Interviewer: This site mixes exposed aromatic rings with charged side chains, so a binder has to cover greasy surface without burying a charge unpaired. The target is the teichuronic acid biosynthesis glycosyltransferase TuaH from Pseudomonadota, possibly one domain of it: MLVVGKPSALAGLLLQRLPHCPSLYDAMDDFPAFYTGFSRASLARWERLIAQRVDVIWASSSGINAQWRGYRDDVHLVHNGLDLAAVLGIQPAPTSSTRKVFGYVGTMAFWFDWGWVAALALARPHDEIRLIGPVFEPAAHQLPPNVVLLPACDHGAALQAMAEFDVGLIPFKPNVLTASVDPIKYYEYRALALPVISTDFGEMHCRSDLPGVFISHSLTDLAALAEAALCCERDADEAHAFALQHSWEARFDATKLHS

The starting binder is a nanobody: EVQLVESGGGLVQPGGSLRLSCAASGFSSVGLYWIGWVRRAPGKGEELVARIIEGYGDTYYADSVKGRFTISADISKNTAYLQMNSLRVEDTAVYYCARGSFGNIEDSPLDIWGQGTLVTVSS

Structure prediction before any mutation:
Amino acid sequence: MLVVGKPSALAGLLLQRLPHCPSLYDAMDDFPAFYTGFSRASLARWERLIAQRVDVIWASSSGINAQWRGYRDDVHLVHNGLDLAAVLGIQPAPTSSTRKVFGYVGTMAFWFDWGWVAALALARPHDEIRLIGPVFEPAAHQLPPNVVLLPACDHGAALQAMAEFDVGLIPFKPNVLTASVDPIKYYEYRALALPVISTDFGEMHCRSDLPGVFISHSLTDLAALAEAALCCERDADEAHAFALQHSWEARFDATKLHS
Amino acid sequence: EVQLVESGGGLVQPGGSLRLSCAASGFSSVGLYWIGWVRRAPGKGEELVARIIEGYGDTYYADSVKGRFTISADISKNTAYLQMNSLRVEDTAVYYCARGSFGNIEDSPLDIWGQGTLVTVSS
């Protein structure tokens, strides 16, 4: 089976030269949105040609799904999935009653909203904002003293560090670059029974009514969102069911690609 | 596999200029969202000097180089450039080109690295 992960002239040629090979376009991003002018138009043209030639399209977000369903019927919405075995191996950590931890694990680069993080830190001056991972684009201004930066760690250690949080954070800038993102951190935090505070971007926009999800629309709502998230009950049975439902195994079983 | 090859390093006097290039070679189905230059001076850690989001053109510069360095990309040649003007002794470092992986923006933003090119600024 041919799996195309990015539109390109080479991908188009391979689909043309191997017409009897089963083929899939794995549309994980709005690739033309990362480009302007001629390059955007060229990439969009190749993407349309590839999308017309493949047997199946997987769309990772609701926006991408809606885009391609306008052209074809055999488009499947396939959200990001969990590594179930990695999540099930994580030891629960007791919640501290004195100082709460609002945590993020991941890279801090152009999508990371330092201003939002600083505002949350100021709204919760007696709690910790714990940021774990490499900093490629640092904050423009000095961060409040309750923001703690810790170095990167491997995936297993990252999941275990998430289990120590009281609230998981997805503080991404809402812009054209994040508009098609389905963050894996949503699935990881919820599978660990963490309430989630996120900015309003990509697939997180569609999740405002889901259990344990708190979507920020401005810097002025952070104190109320933080309190609501801390009051959210952590339900281990709900988290386990969530992990089973949102595993890659469950994603593949639902798509009928193997039938 | 995609490989990144840097060029354009060398010895230059303070106040001089250099232009670094980063060319991608090889075949990959993995696309690139952004490309950056990271430098490592002797006895110091890594510093992201500049990055550009390919196509979109959004740029970032470290405070230490703002106004002196300019990053650009030529998507048709699969090449990024770092124009370094008004060079100072403290710009002496090995400069590495790096690219962000295609797909999930949050998992591996810089997972393809070049071998580095030495820039020495000395009188």

How are its variants judged?

Designer: Nothing is measured in a lab; structures and outcomes alike are computed predictions. Each step modifies the working design, the best so far, and is compared with it. Numbering runs sequentially along each chain, without an antibody scheme.

Interviewer: Step one changes the binder's arginine 51 to histidine and isoleucine 105 to phenylalanine. What happens?

Designer: Arg51 forms a salt bridge with target Glu137, and Ile105 rests against target Phe110, Trp111 and Val181. The variant is expected to be a weaker binder. It cannot be placed reliably, so contacts offer no explanation.

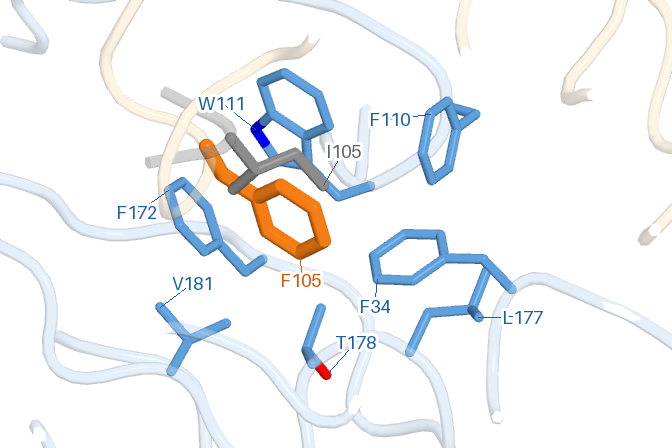
Isoleucine 105 to phenylalanine, old side chain gray and new orange, with target Phe110, Trp111 and Val181 in blue. Throughout, dashed lines are the polar contacts of just the one model drawn; only those that persist from model to model count as bonds in the text.

Interviewer: What about tyrosine 33 to leucine, again with arginine 51 to histidine?

Designer: Tyr33 lies against target Phe34, and Arg51 pairs with target Glu137. This too is expected to be a weaker binder, with an uncertain pose. The shared histidine, shorter than arginine and mostly neutral, may fail to keep that pairing.

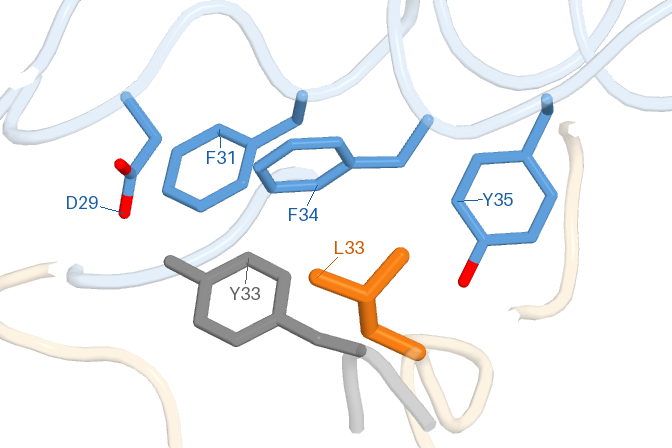
Tyrosine 33 to leucine, overlaid on the earlier pose, near target Phe31, Phe34 and Tyr35.

Interviewer: And valine 30 to tyrosine, leucine 32 to isoleucine and leucine 110 to phenylalanine?

Designer: Val30 grazes target Lys6, Leu32 makes a backbone hydrogen bond to target Tyr35, and Leu110 meets target Phe136. The result is expected to be a much stronger binder and becomes the working design. Tyr30 and Ile32 make only light contact, while binder Phe110 puts a ring against target Phe136. Binder Phe102 trades target Phe31 for target Phe110 and Leu177, and binder Glu106 gains a backbone hydrogen bond to target Thr107. Aromatic pairing may seat the CDR3 loop better, though no replacement is isolated.

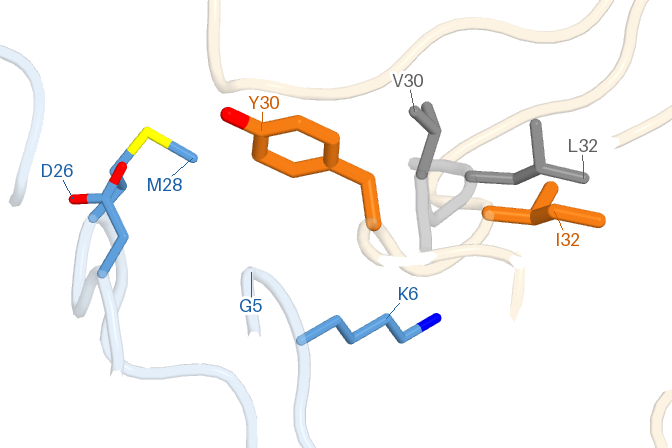
Valine 30 to tyrosine and leucine 32 to isoleucine, with target Lys6, Asp26 and Met28.

Interviewer: How do serine 29 to aspartate and glutamate 106 to serine fare?

Designer: Ser29 brushes target Lys6. Glu106 contacts target Phe172 and Pro183, hydrogen bonds to the backbone of Ile184 and Lys185, and pairs with Lys185's charge. A weaker binder is expected. Binder Asp29 has no stable partner, and Ser106 keeps only a backbone hydrogen bond to target Thr107, probably lacking the reach and charge for more.

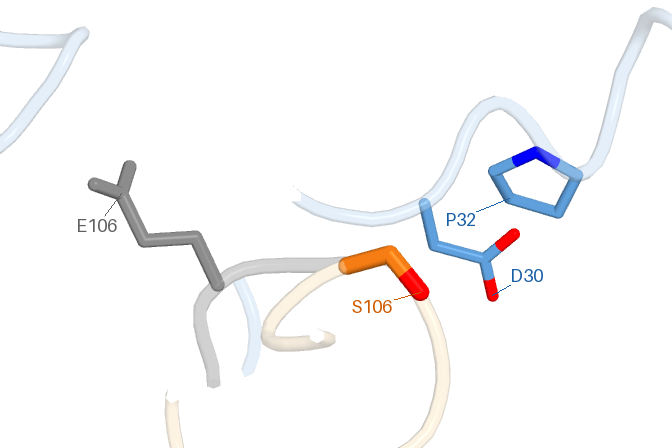
Glutamate 106 to serine, overlaid on the new pose, with target Asp30 and Pro32.

Interviewer: Serine 29 to isoleucine with phenylalanine 110 to tryptophan?

Designer: The old residues skim target Lys6 and press against target Phe136, respectively. This variant is expected to be a much weaker binder. Ile29 finds no lasting contact, Trp110 hardly meets Phe136, and binder Phe27 leaves target Leu10. The larger ring may fit poorly.

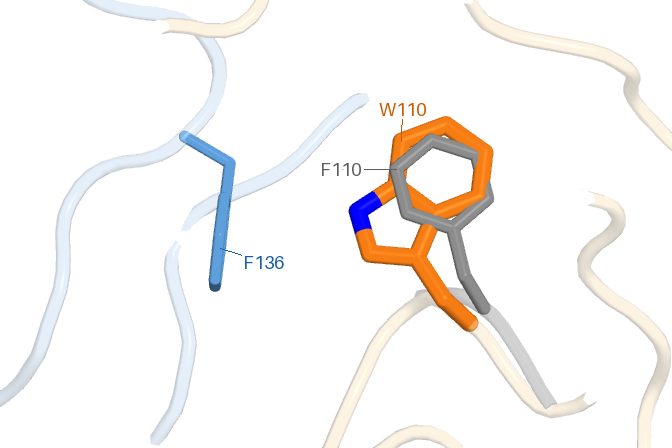
Phenylalanine 110 to tryptophan, overlaid on the new pose, beside target Phe136.

Interviewer: What comes of tryptophan 34 to glutamate and phenylalanine 102 to isoleucine?

Designer: Trp34 covers target Phe110 and Trp111, and Phe102 sits against target Phe110 and Leu177. A much weaker binder is expected, and no dependable pose emerges. A carboxylate beside those rings would plausibly be costly to bury, but the two effects cannot be separated.

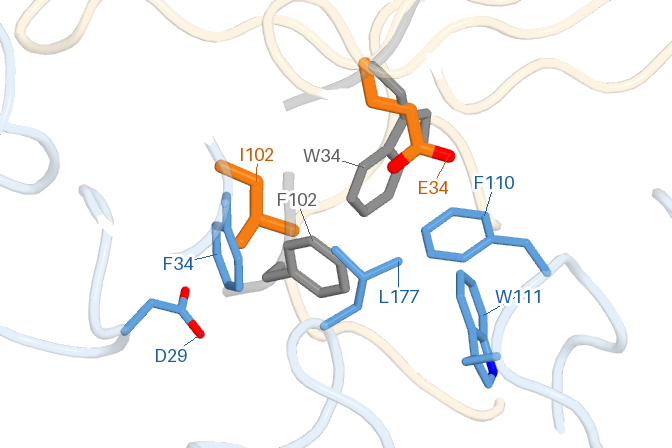
Phenylalanine 102 to isoleucine and tryptophan 34 to glutamate, overlaid on the earlier pose, with target Phe110, Trp111 and Leu177.

Interviewer: Proline 109 to valine with phenylalanine 110 to leucine?

Designer: Both old residues contact target Phe136, and Pro109 also meets target Thr107 and Trp111. The variant is expected to be a weaker binder. Val109 retains only Phe136, Leu110 just grazes it, and two backbone hydrogen bonds to Thr107 disappear. Proline's rigidity may help shape this loop, and leucine probably covers Phe136 less well than a ring.

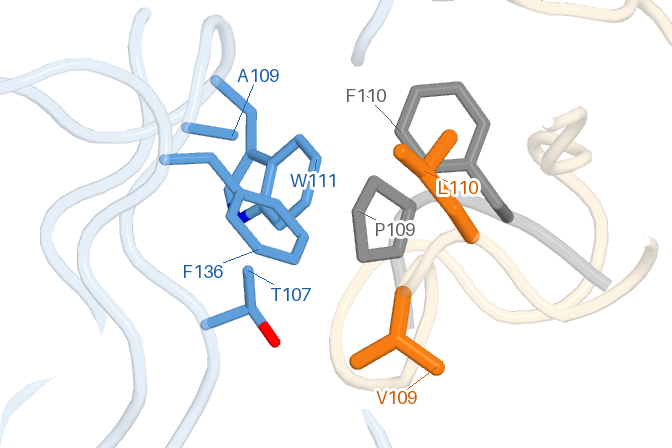
Proline 109 to valine and phenylalanine 110 to leucine, with target Thr107, Trp111 and Phe136.

Interviewer: What about serine 29 to aspartate with glycine 31 to isoleucine?

Designer: Both old residues only brush target Lys6. This is expected to be a stronger binder, and both replacements enter the working design. Binder Asp29 skims target Ser8, while Ile31 nestles against target Pro7, Tyr35 and Leu43. Binder Ile32 and Tyr56 gain hydrogen bonds to target Tyr35 and Ala33, although some contacts with target Phe110 and Leu177 go. The added nonpolar contact at 31 is a likely contributor, but it is not tested alone.

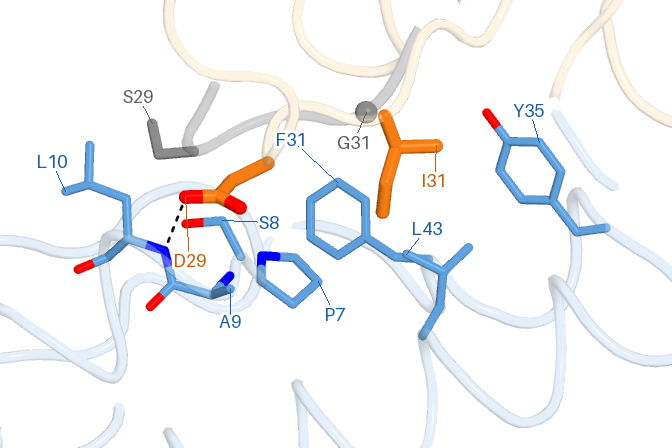
Glycine 31 to isoleucine and serine 29 to aspartate, overlaid on the new pose, with target Pro7, Ser8, Tyr35 and Leu43.

Interviewer: And arginine 51 to methionine with arginine 99 to tyrosine?

Designer: Arg51 leans on target Phe110 and pairs with Glu137, while Arg99 lies near the like charge of target Lys6. The result is expected to be a much weaker binder, with no trustworthy placement. Methionine cannot form the salt bridge, and that loss may outweigh any relief of repulsion at 99.

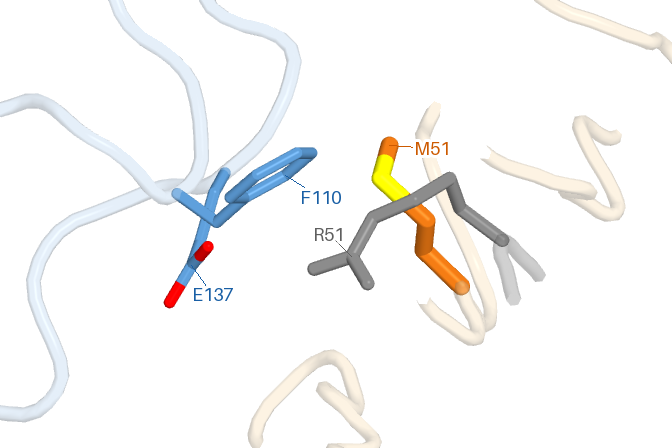
Arginine 51 to methionine, with target Phe110 and Glu137.

Interviewer: Suppose a step takes asparagine 104 to isoleucine and glutamate 106 to phenylalanine?

Designer: Asn104 lightly touches target Trp111, and Glu106 holds its polar network at target Ile184 and Lys185. A much weaker binder is expected. Ile104 meets target Asn80, and Phe106 rests on target Phe172 and Val181, but the salt bridge and hydrogen bonds there are gone. Together with the serine variant, this suggests that the site favors a carboxylate.

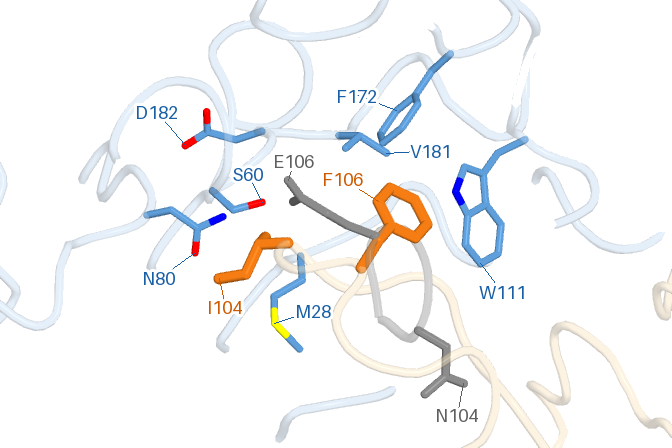
Glutamate 106 to phenylalanine and asparagine 104 to isoleucine, with target Asn80, Phe172 and Val181.

Interviewer: How about tyrosine 33 to valine, tryptophan 34 to methionine and isoleucine 105 to valine?

Designer: Tyr33 contacts target Phe31, Phe34 and Tyr35, Trp34 meets target Phe110, and Ile105 meets target Trp111, Leu177 and Val181. This is expected to be a comparable binder, so the working design stays. Val33 keeps Tyr35, Met34 keeps target Phe110, and Val105 touches target Phe110, Trp111 and Val181. Binder Phe102 and Pro109 also reach target Phe110. Smaller nonpolar residues seem tolerable when their neighbors help cover the patch.

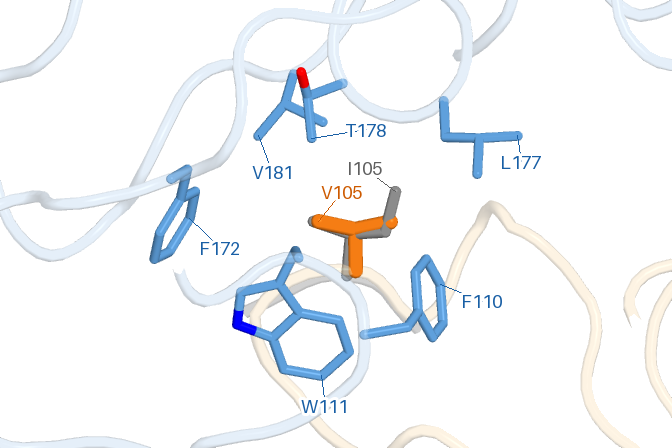
Isoleucine 105 to valine, with target Phe110, Trp111, Leu177 and Val181.

Interviewer: What of aspartate 29 to asparagine, isoleucine 105 to valine and aspartate 107 to isoleucine?

Designer: Binder Asp29 grazes target Ser8, Ile105 occupies the same nonpolar patch, and Asp107 makes a backbone hydrogen bond to target Thr107. This combination is expected to be a much weaker binder. Asn29 still grazes Ser8, but Val105 has no lasting contact, Ile107 hardly reaches Thr107, and binder Glu106 leaves target Phe172. Since valine is tolerated in the previous step, suspicion falls on position 107, where isoleucine may distort the loop.

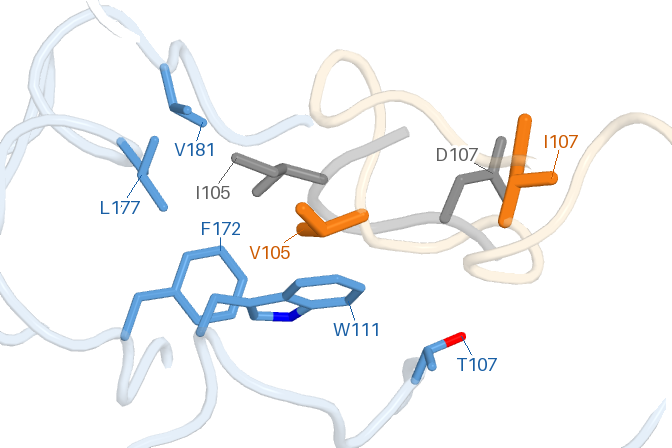
Isoleucine 105 to valine and aspartate 107 to isoleucine, with target Thr107, Trp111 and Val181.

Interviewer: And tryptophan 34 to valine, isoleucine 105 to phenylalanine and aspartate 107 to leucine?

Designer: The old residues engage target Phe110, the Trp111 patch and Thr107, respectively. The variant is expected to be a much weaker binder. Its pose moves: Val34 stays on target Phe110, but Phe105 goes to target Met28, Asn80 and Trp248, while Leu107 takes over Trp111 and Val181. Binder Leu48 loses target Phe136. Extra bulk at 105 and a greasy residue at 107 may pull the loop out of register.

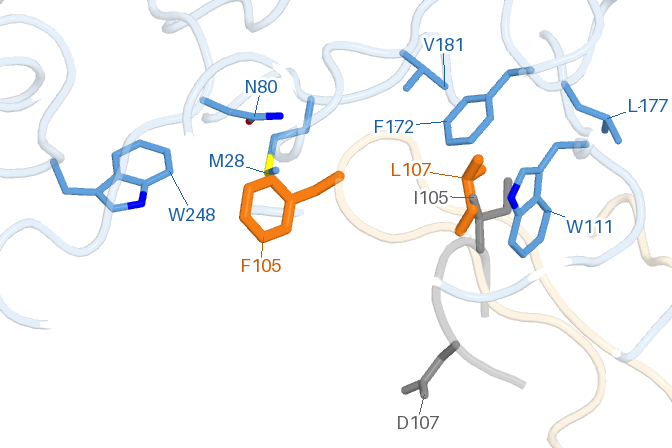
Isoleucine 105 to phenylalanine and aspartate 107 to leucine, overlaid on the new pose, with target Met28, Trp111, Val181 and Trp248.

Interviewer: What happens with isoleucine 31 to aspartate and serine 108 to asparagine?

Designer: Ile31 lies against target Pro7, Tyr35 and Leu43, and Ser108 skims target Thr107, Trp111 and Phe136. A stronger binder is expected, and it becomes the working design. In a shifted pose, Asp31 contacts target Tyr35 and Thr36, forms a backbone-to-backbone hydrogen bond with target Phe34, and hydrogen bonds to the backbone of Thr36. Binder Tyr30 settles on Tyr35, while Asn108 makes only light contact. The new polar bonds may outweigh those lost at binder Ile32 and Tyr56, though neither replacement is isolated. Isoleucine and aspartate seem to offer different grips that glycine lacks.

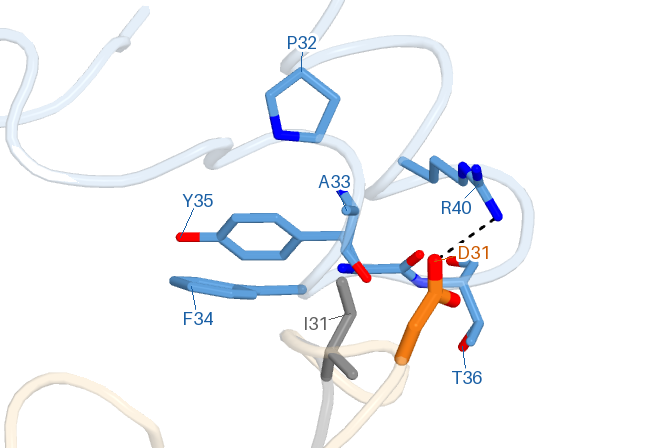
Isoleucine 31 to aspartate, overlaid on the new pose, with target Phe34, Tyr35 and Thr36.

Interviewer: Serine 28 to threonine, arginine 51 to glycine and phenylalanine 110 to tyrosine?

Designer: Ser28 has no regular partner, Arg51 bridges to target Glu137, and binder Phe110 rests on target Phe136. This is expected to be a much weaker binder, and its pose is unresolved. Every variant lacking Arg51 has an uncertain pose, which points to the salt bridge, although each carries other replacements too.

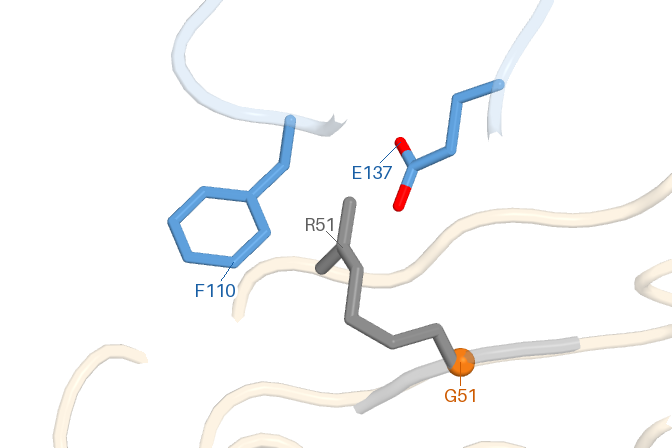
Arginine 51 to glycine, overlaid on the earlier pose, with target Phe110 and Glu137.

Interviewer: How do glutamate 106 to valine and proline 109 to isoleucine fare?

Designer: Glu106 bonds to target Ile184 and Lys185, and Pro109 fits against target Ala109, Trp111 and Phe136. A much weaker binder is expected. The pose changes, and Ile109 keeps all three of proline's partners, whereas Val106 touches only target Phe172. Losing the glutamate's polar network is therefore the likelier cause.

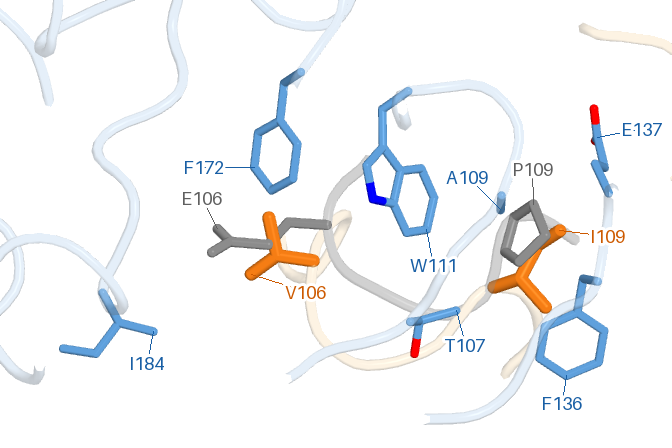
Glutamate 106 to valine and proline 109 to isoleucine, with target Trp111, Phe136, Phe172 and Ile184.

Interviewer: And aspartate 29 to tryptophan with tyrosine 30 to methionine?

Designer: Binder Asp29 brushes target Tyr35, and Tyr30 lies on target Phe34 and Tyr35. The variant is expected to be about as strong a binder, and the working design is unchanged. The pose moves, and neither new residue holds a contact. The contacts do not explain why losing the tyrosine costs so little.

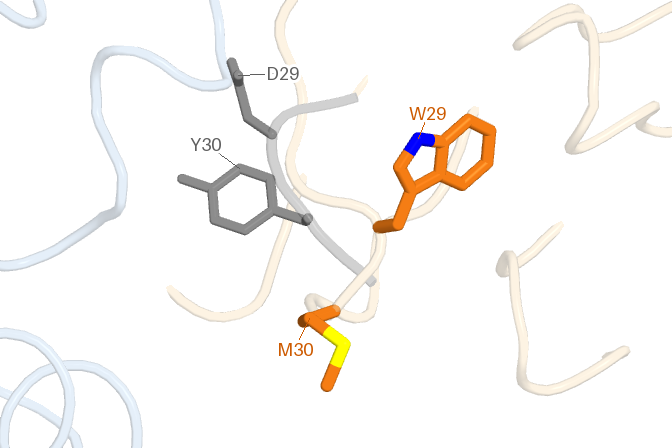
Aspartate 29 to tryptophan and tyrosine 30 to methionine, overlaid on the new pose, with no target residue near enough to draw.

Interviewer: Which design comes out best overall?

Designer: The one from step fourteen, which is expected to be a much stronger binder than the start and has a confidently predicted interface. It carries Asp29, Tyr30, Asp31, Ile32, Asn108 and Phe110: EVQLVESGGGLVQPGGSLRLSCAASGFSDYDIYWIGWVRRAPGKGEELVARIIEGYGDTYYADSVKGRFTISADISKNTAYLQMNSLRVEDTAVYYCARGSFGNIEDNPFDIWGQGTLVTVSS

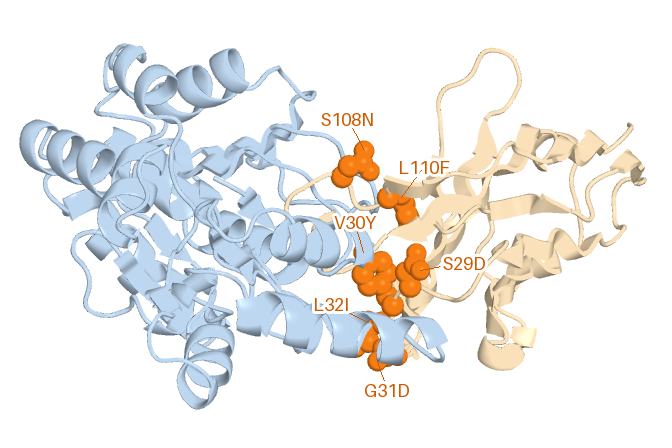
The final complex, target pale blue and binder pale orange, with side chains that differ from the start as orange spheres.

Interviewer: So what does this target want from a binder?

Designer: The predictions favor two charged anchors: binder Arg51 against target Glu137, and binder Glu106 against target Lys185 and the adjacent backbone. They also favor nonpolar cover. Binder Trp34, Ile53, Tyr56, Phe102 and Ile105 spread over target Phe110, Trp111 and Leu177, while binder Leu48, Pro109 and Phe110 surround target Phe136. In CDR1, binder Asp31 suits the backbone of target Phe34 and Thr36.

Binder positions 29 and 30 look permissive, and smaller nonpolar residues at 33, 34 and 105 are tolerated in one combination. Although replacements always come in groups, the predictions argue against removing either anchor, putting an acid at 34, a ring at 105 or a greasy side chain at 107, and departing from phenylalanine at 110.